# A minibinder against a UPF0231 family protein

The target was a UPF0231 family protein from Oceanospirillaceae: MDYRFFYNERQLPCARLSMDHEAFGLWLTDELGADTEQLSRLLQAITSLEQGQQTDFQWQGRDFLLRLTRDDAEVIALVLLQDHSLEELEGEDLEFYDAESFAACGLDDFKELLSEWQEFLLD

The starting design was a 93-residue minibinder: NRPPGQPPSPAEKAAYFARYNQVEGALSAVNKALAKAIRETSRQLKALRAQGKTGSREDQELEALLRYLRRERGFVARMQLRLGRAAREVANQ

A model of the two together, with the target as the first chain:
Amino acid sequence: MDYRFFYNERQLPCARLSMDHEAFGLWLTDELGADTEQLSRLLQAITSLEQGQQTDFQWQGRDFLLRLTRDDAEVIALVLLQDHSLEELEGEDLEFYDAESFAACGLDDFKELLSEWQEFLLD
Amino acid sequence: NRPPGQPPSPAEKAAYFARYNQVEGALSAVNKALAKAIRETSRQLKALRAQGKTGSREDQELEALLRYLRRERGFVARMQLRLGRAAREVANQ
């Protein structure tokens, strides 16, 4: 993943990701932001998945659903869940949707992204 | 446009949200129509493949239509996301 972290003119932390991962940047900026308590909870959830203590984890934000498994992380725009269940969408090829409405990566890459965000917020 | 540093009046906010509701409602209706078309096209593709016609011309045409519909639905979803964010910024002033 290719990403850049910065503070905007209002001193709010922002993330911009590229190469079909733009939705993670929107999610980091607009949903997680500087909420270090929620960030810590997410990192703990990832550890639980890695250790096999749970099989999946979900967090519904304002605009996106975050889904984590042992292998993968996904963000999905909630408007794509209109008139569809999650089960119906799992049969679809989600990579054809717009990069601002869906993104996926390996759980290891997502863990690294969150760790780098955490370090950025401490600077 | 208002000068920077002046929040919108209650009347200006009300007019903004009336327009927002109209545009968002239209985008939501298009999203739902595309979702329905995607479901129907997917059913047709599955039925065709159950007849042993995977890779046929008909299969390729349905797959192309499905990709088009999913791409268009993704663009509608992006518009809904951007519109919703803009509306929340207005509401927070």

The site combined acidic target residues (D30, D63, E88, E92, D98, E100) with nonpolar ones (V79, L80, F96, Y97). The binder met it with two helices: helix 1 ran along target Q82 and D83, and the arginine-rich helix 2 crossed the rest.

All structures and binding effects here were computed, and none was observed in an experiment. Each variant was built from, and compared with, the best design so far, called the reference. Mutated positions are always the binder's.

## The middle of helix 2

The first variant combined S to D at position 28, R to Y at 73 and R to Y at 78. Predicted affinity fell sharply, and the binder could not be placed reliably. S28 had hydrogen-bonded to target Q82, R73 to the target backbone, and R78 had paired with target D98. Removing positive charge while adding an acid probably suited this acidic surface poorly.

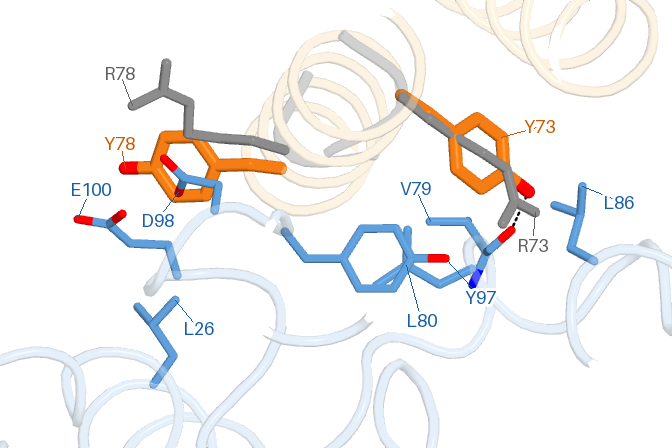
R to Y at 73 and 78, near target L80, Y97 and D98, with old side chains gray, new ones orange and target residues blue. Each close-up shows one of several predicted models, with close polar atoms joined by dashes; some don't hold up in repeat predictions, and the text doesn't count them.

Next came R to W at position 71, A to K at 77 and Q to F at 80. Together they were predicted to destabilize the complex severely, leaving its geometry uncertain. A77 and Q80 had rested against target L80 and V79, where larger side chains may not have fitted.

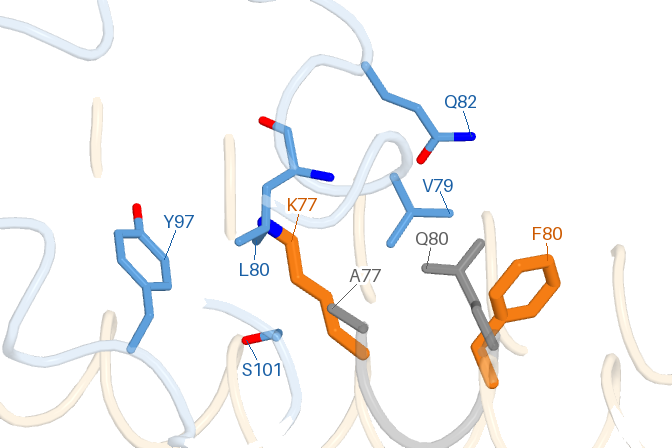
A to K at 77 and Q to F at 80, laid onto the earlier pose beside target V79 and L80.

## Around target E92 and F96

With R to K at position 39, R to K at 70 and R to Q at 71, predicted affinity held level, and the reference stayed. K39 kept the salt bridge to target E88 but lost the hydrogen bond to target D83's backbone. K70 still touched target E92, without the salt bridge. Binder G74 gained a hydrogen bond to target S101, perhaps in compensation.

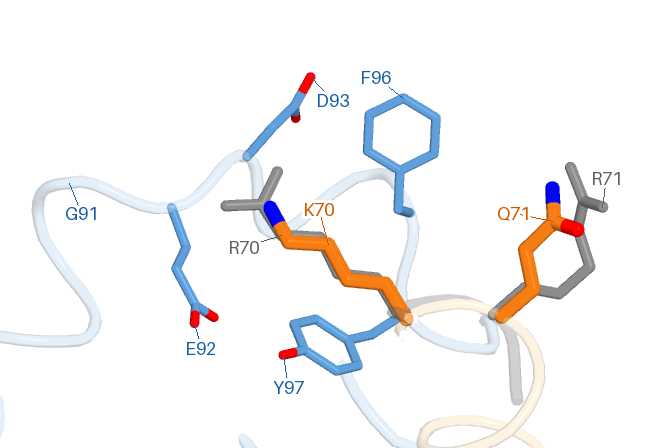
R to K at 70 and R to Q at 71, near target E92, F96 and Y97.

R to N at position 67, R to Y at 70 and F to W at 75 left predicted affinity about unchanged and were not kept. N67 still touched target F96, while W75 made no lasting contact. Y70 traded the salt bridge to target E92 for packing against target F96 and Y97, suggesting that this charge pair was replaceable.

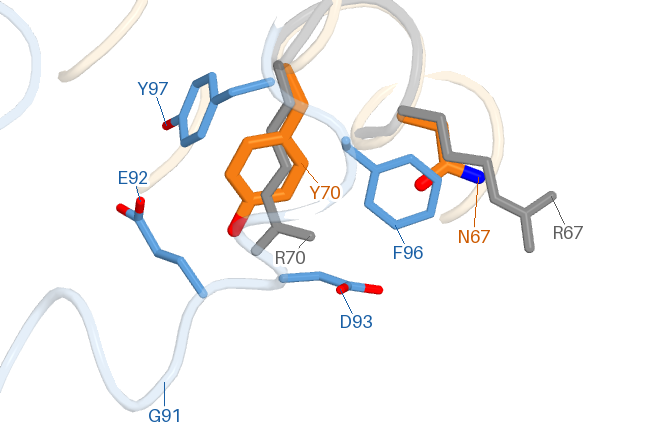
R to Y at 70 and R to N at 67, near target E92, F96 and Y97.

The following variant carried K to S at position 32, R to K at 70 and G to S at 74. Predicted affinity rose, and it became the reference. Where K32 and G74 had only grazed the target, S32 hydrogen-bonded to target Q82 and D83, and S74 to the backbone of target F96 and D98. K70 lay against target E92 and F96. Serine can supply a hydrogen bond in little space, a plausible source of the gain, though no mutation was tested alone.

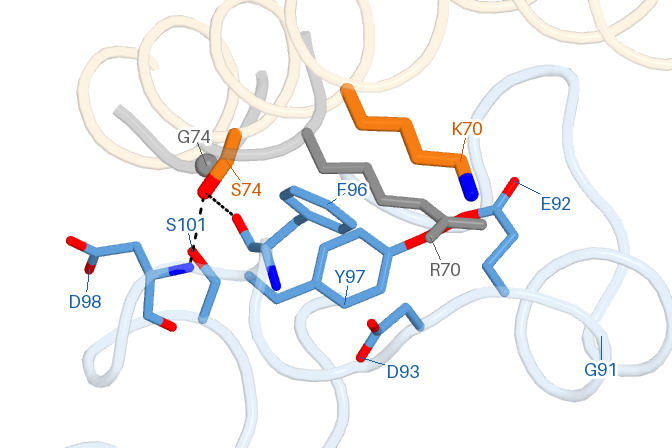
R to K at 70 and G to S at 74, near target E92, F96 and D98.

## The patch around target V79 and L80

Changing R to L at position 39, R to K at 73 and A to G at 77 made predicted affinity fall steeply. L39 lost hold of target D83 and E88. K73 kept its backbone bond to target Q82 but lost those to V79 and L80. G77 gave up alanine's packing against that same pair, and glycine also tends to weaken helices.

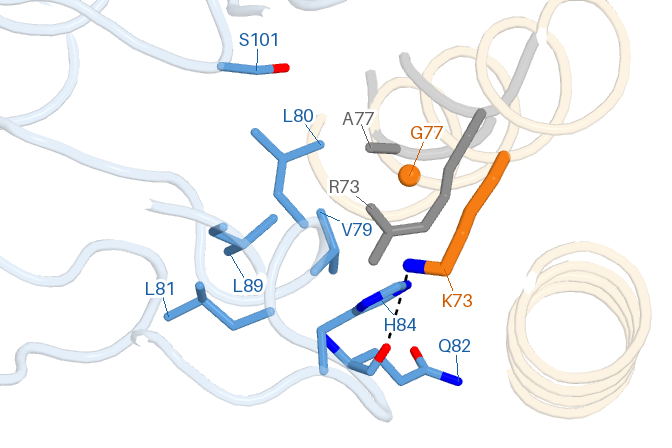
R to K at 73 and A to G at 77, near target V79, L80 and Q82.

A single mutation, L to I at position 81, was predicted to destabilize the complex. Leucine had reached target D63, F64, A77 and S101; isoleucine reached only target A77. The two are equal in size, so shape probably mattered: isoleucine branches nearer the backbone.

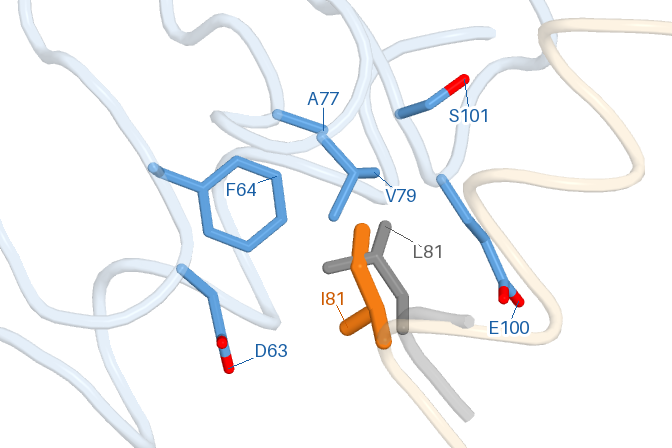
L to I at 81, near target D63, F64, A77 and S101.

For A to D at position 77, L to Y at 81 and R to I at 88, predicted affinity fell heavily, and no dependable complex emerged. The set put a charge where alanine had met nonpolar target V79 and L80, enlarged the close-fitting leucine, and removed a salt bridge to target D63. Any of these could have contributed.

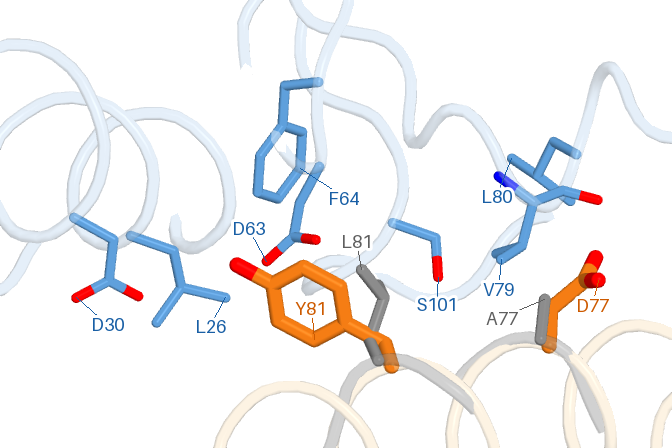
L to Y at 81 and A to D at 77, laid onto the earlier pose near target F64, V79 and L80.

R to Y at position 73, S to R at 74 and A to L at 77 were predicted to destabilize the complex greatly, with no trustworthy placement. S74 and A77 had sat directly against the target, so crowding was a possible cause.

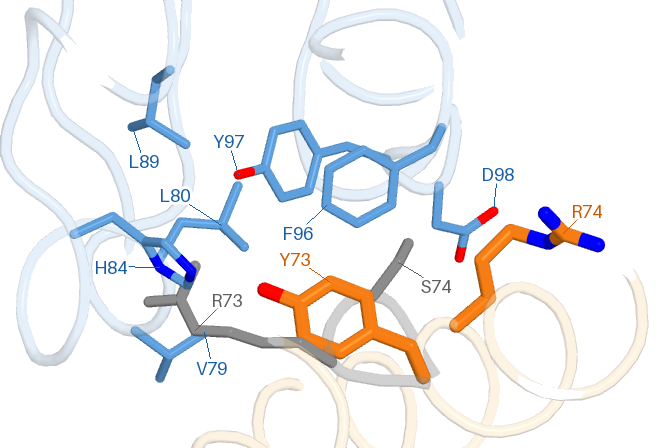
R to Y at 73 and S to R at 74, near target L80, F96 and Y97.

## The charged edges and target H84

Predicted affinity fell with R to S at position 39, R to S at 67 and R to P at 88. S39 still hydrogen-bonded to target E88, but without the charge pairing, and S67 hardly reached target F96. P88 lost the salt bridge to target D63 and may have distorted the helix.

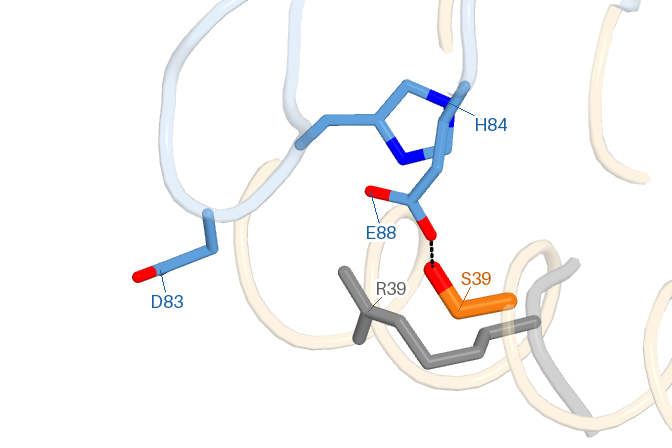
R to S at 39, near target D83, H84 and E88.

Then R to F at position 73 was tried alone. It was predicted to stabilize the complex and became the reference. Arginine had hydrogen-bonded to the backbone of target V79, L80 and Q82. Phenylalanine gave up those bonds, kept the contacts with target L80 and H84, and added Y97. A nonpolar ring apparently suited these neighbors better. The earlier tyrosines here had come with other mutations, so their losses could not be assigned to the ring.

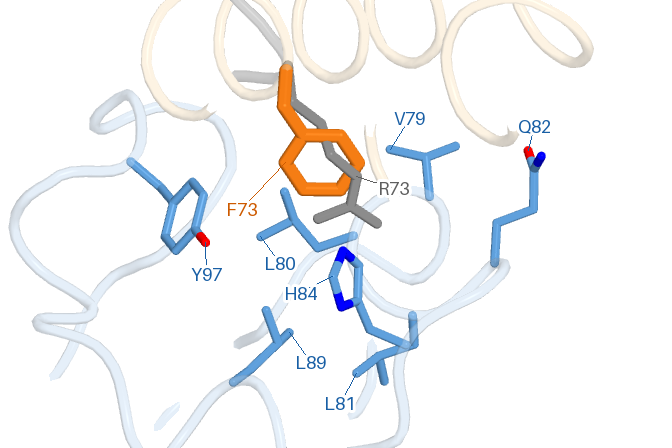
R to F at 73, among target L80, H84 and Y97.

I to Q at position 38, R to I at 39 and R to W at 88 brought a large fall in predicted affinity and an unresolved binding mode. I38 had merely brushed target H84, but the arginines had paired with target E88 and D63, which uncharged replacements could not do.

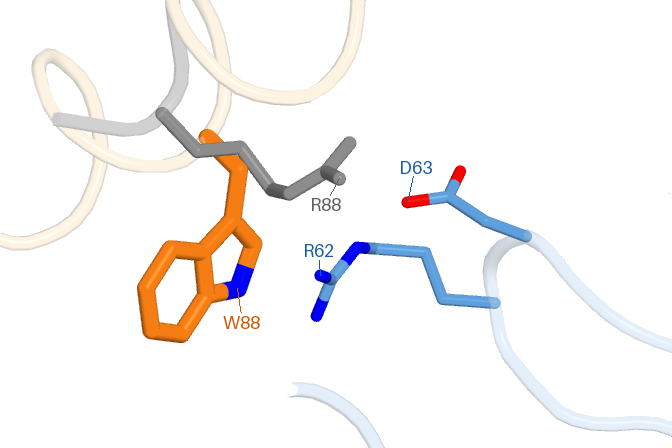
R to W at 88, near target R62 and D63.

## Target Q82 and the flanks of the site

With S to N at position 28, K to Y at 70 and N to E at 92, predicted affinity fell markedly. N28 lost serine's hydrogen bonds to target Q82, and binder N31 and S32 also lost contacts with it. Y70 replaced a salt bridge to target E92 with packing, while position 92 stayed out of contact. Since Y70 had been tolerated earlier, the disturbance around target Q82 was the likelier cause.

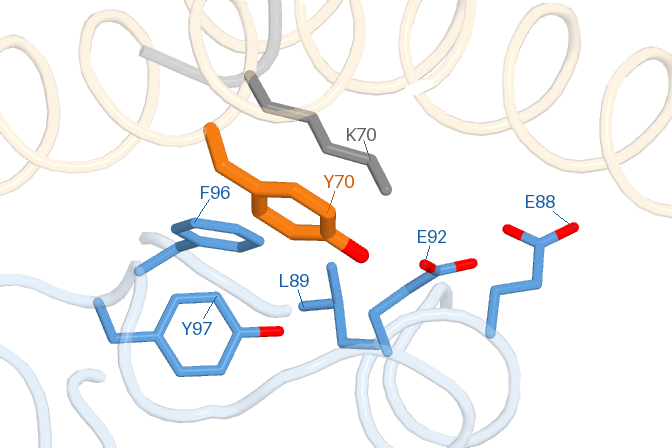
K to Y at 70, near target E92, F96 and Y97.

A to M at position 35, Q to Y at 80 and E to D at 89 were predicted to destabilize the complex strongly, and its arrangement became uncertain. A35 had nestled against target H84, and Q80 had touched target V79 and hydrogen-bonded to Q82. Added bulk at either may have pushed the partners apart.

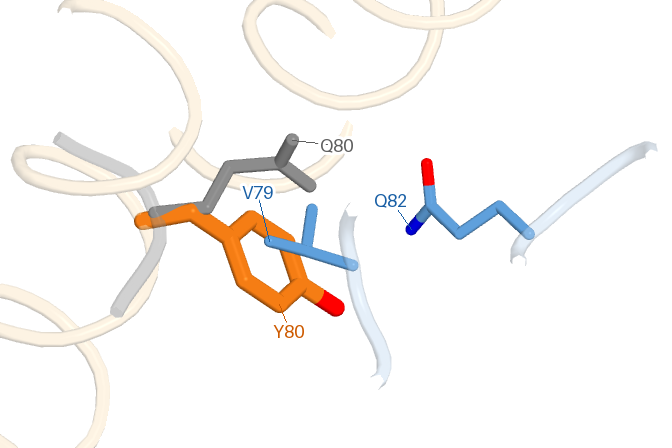
Q to Y at 80, beside target V79 and Q82.

On its own, E to R at position 89 made no real difference to predicted affinity and was not kept. Glutamate had only skimmed target R10, and arginine found no lasting partner, so the reversed charge seemed to lie outside the working interface.

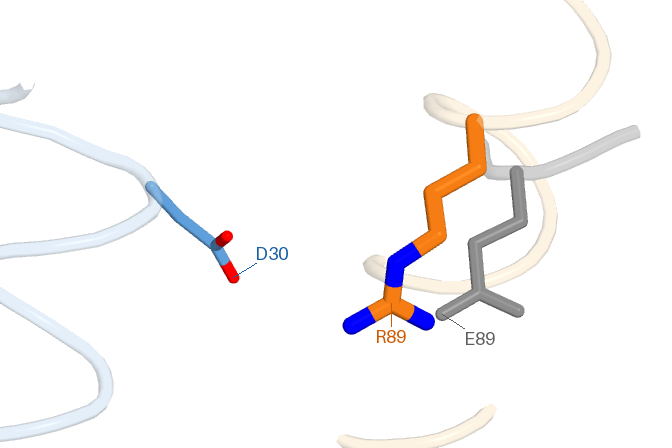
E to R at 89, with target D30.

After A to K at position 35, E to V at 63 and S to V at 74, predicted affinity fell far, and the binder had no reliable placement. E63 had made no lasting contact. Lysine may have crowded target H84, and valine lacked the hydroxyl that S74 could offer target D98's backbone.

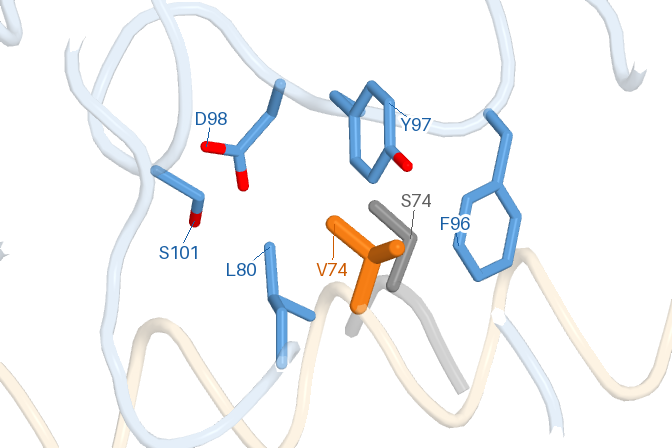
S to V at 74, near target F96, Y97 and D98.

R to K at position 67, Q to M at 80 and R to K at 85 were predicted to destabilize the complex badly, again without a credible structure. R67 had been marginal. Methionine could not reproduce glutamine's hydrogen bond to target Q82, and lysine may have matched R85 poorly against target L26 and D30.

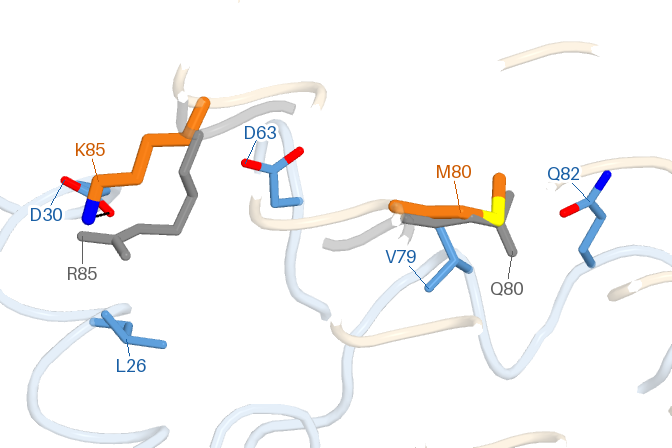
R to K at 85 and Q to M at 80, near target L26, D30, V79 and Q82.

Under N to R at position 21, R to Q at 43 and L to A at 83, predicted affinity rose, and all three were kept. None of these positions made lasting contact with the target before or after, so the contacts did not explain the gain.

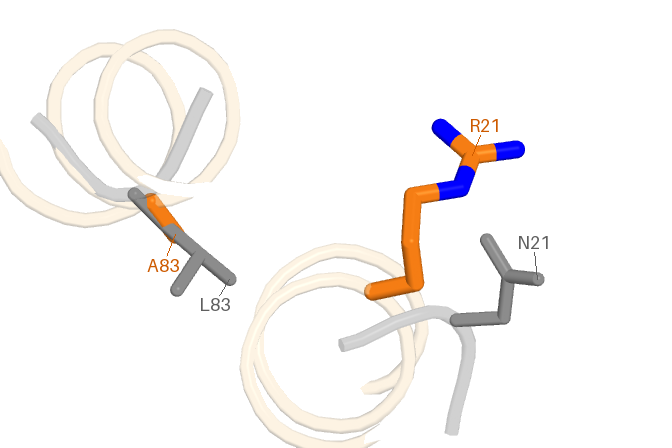
N to R at 21 and L to A at 83, with no target residue close enough to draw.

## The whole interface

That variant was the best overall, with a confidently modelled interface and predicted affinity far above the start. It carried R21, S32, Q43, K70, F73, S74 and A83.

Its sequence was: NRPPGQPPSPAEKAAYFARYRQVEGALSAVNSALAKAIRETSQQLKALRAQGKTGSREDQELEALLRYLKREFSFVARMQLRAGRAAREVANQ

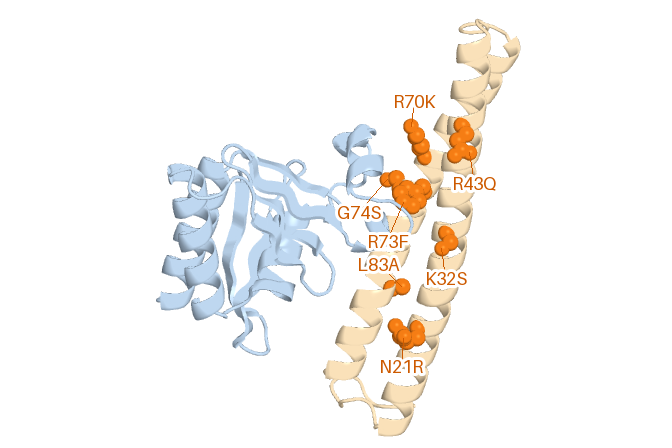
The final complex, target pale blue and binder pale orange, with side chains that differ from the start as orange spheres.

At the center, the predictions favored phenylalanine at binder position 73, against target L80, H84 and Y97, and leucine over isoleucine at 81. These were the preferences isolated by single mutations.

The combined variants suggested the rest. Polar binder residues S28, N31, S32 and Q80 gathered around target Q82, and S74 reached the backbone of target D98. Positive side chains at binder positions 39, 70, 78, 82, 85 and 88 paired with target E88, E92, D98, E100, D30 and D63, respectively, although the pair at 70 appeared replaceable.

The predictions argued against bulk at binder positions 35, 74, 77 and 80, replacing S28 or A77, and stripping the charge from 39 or 88.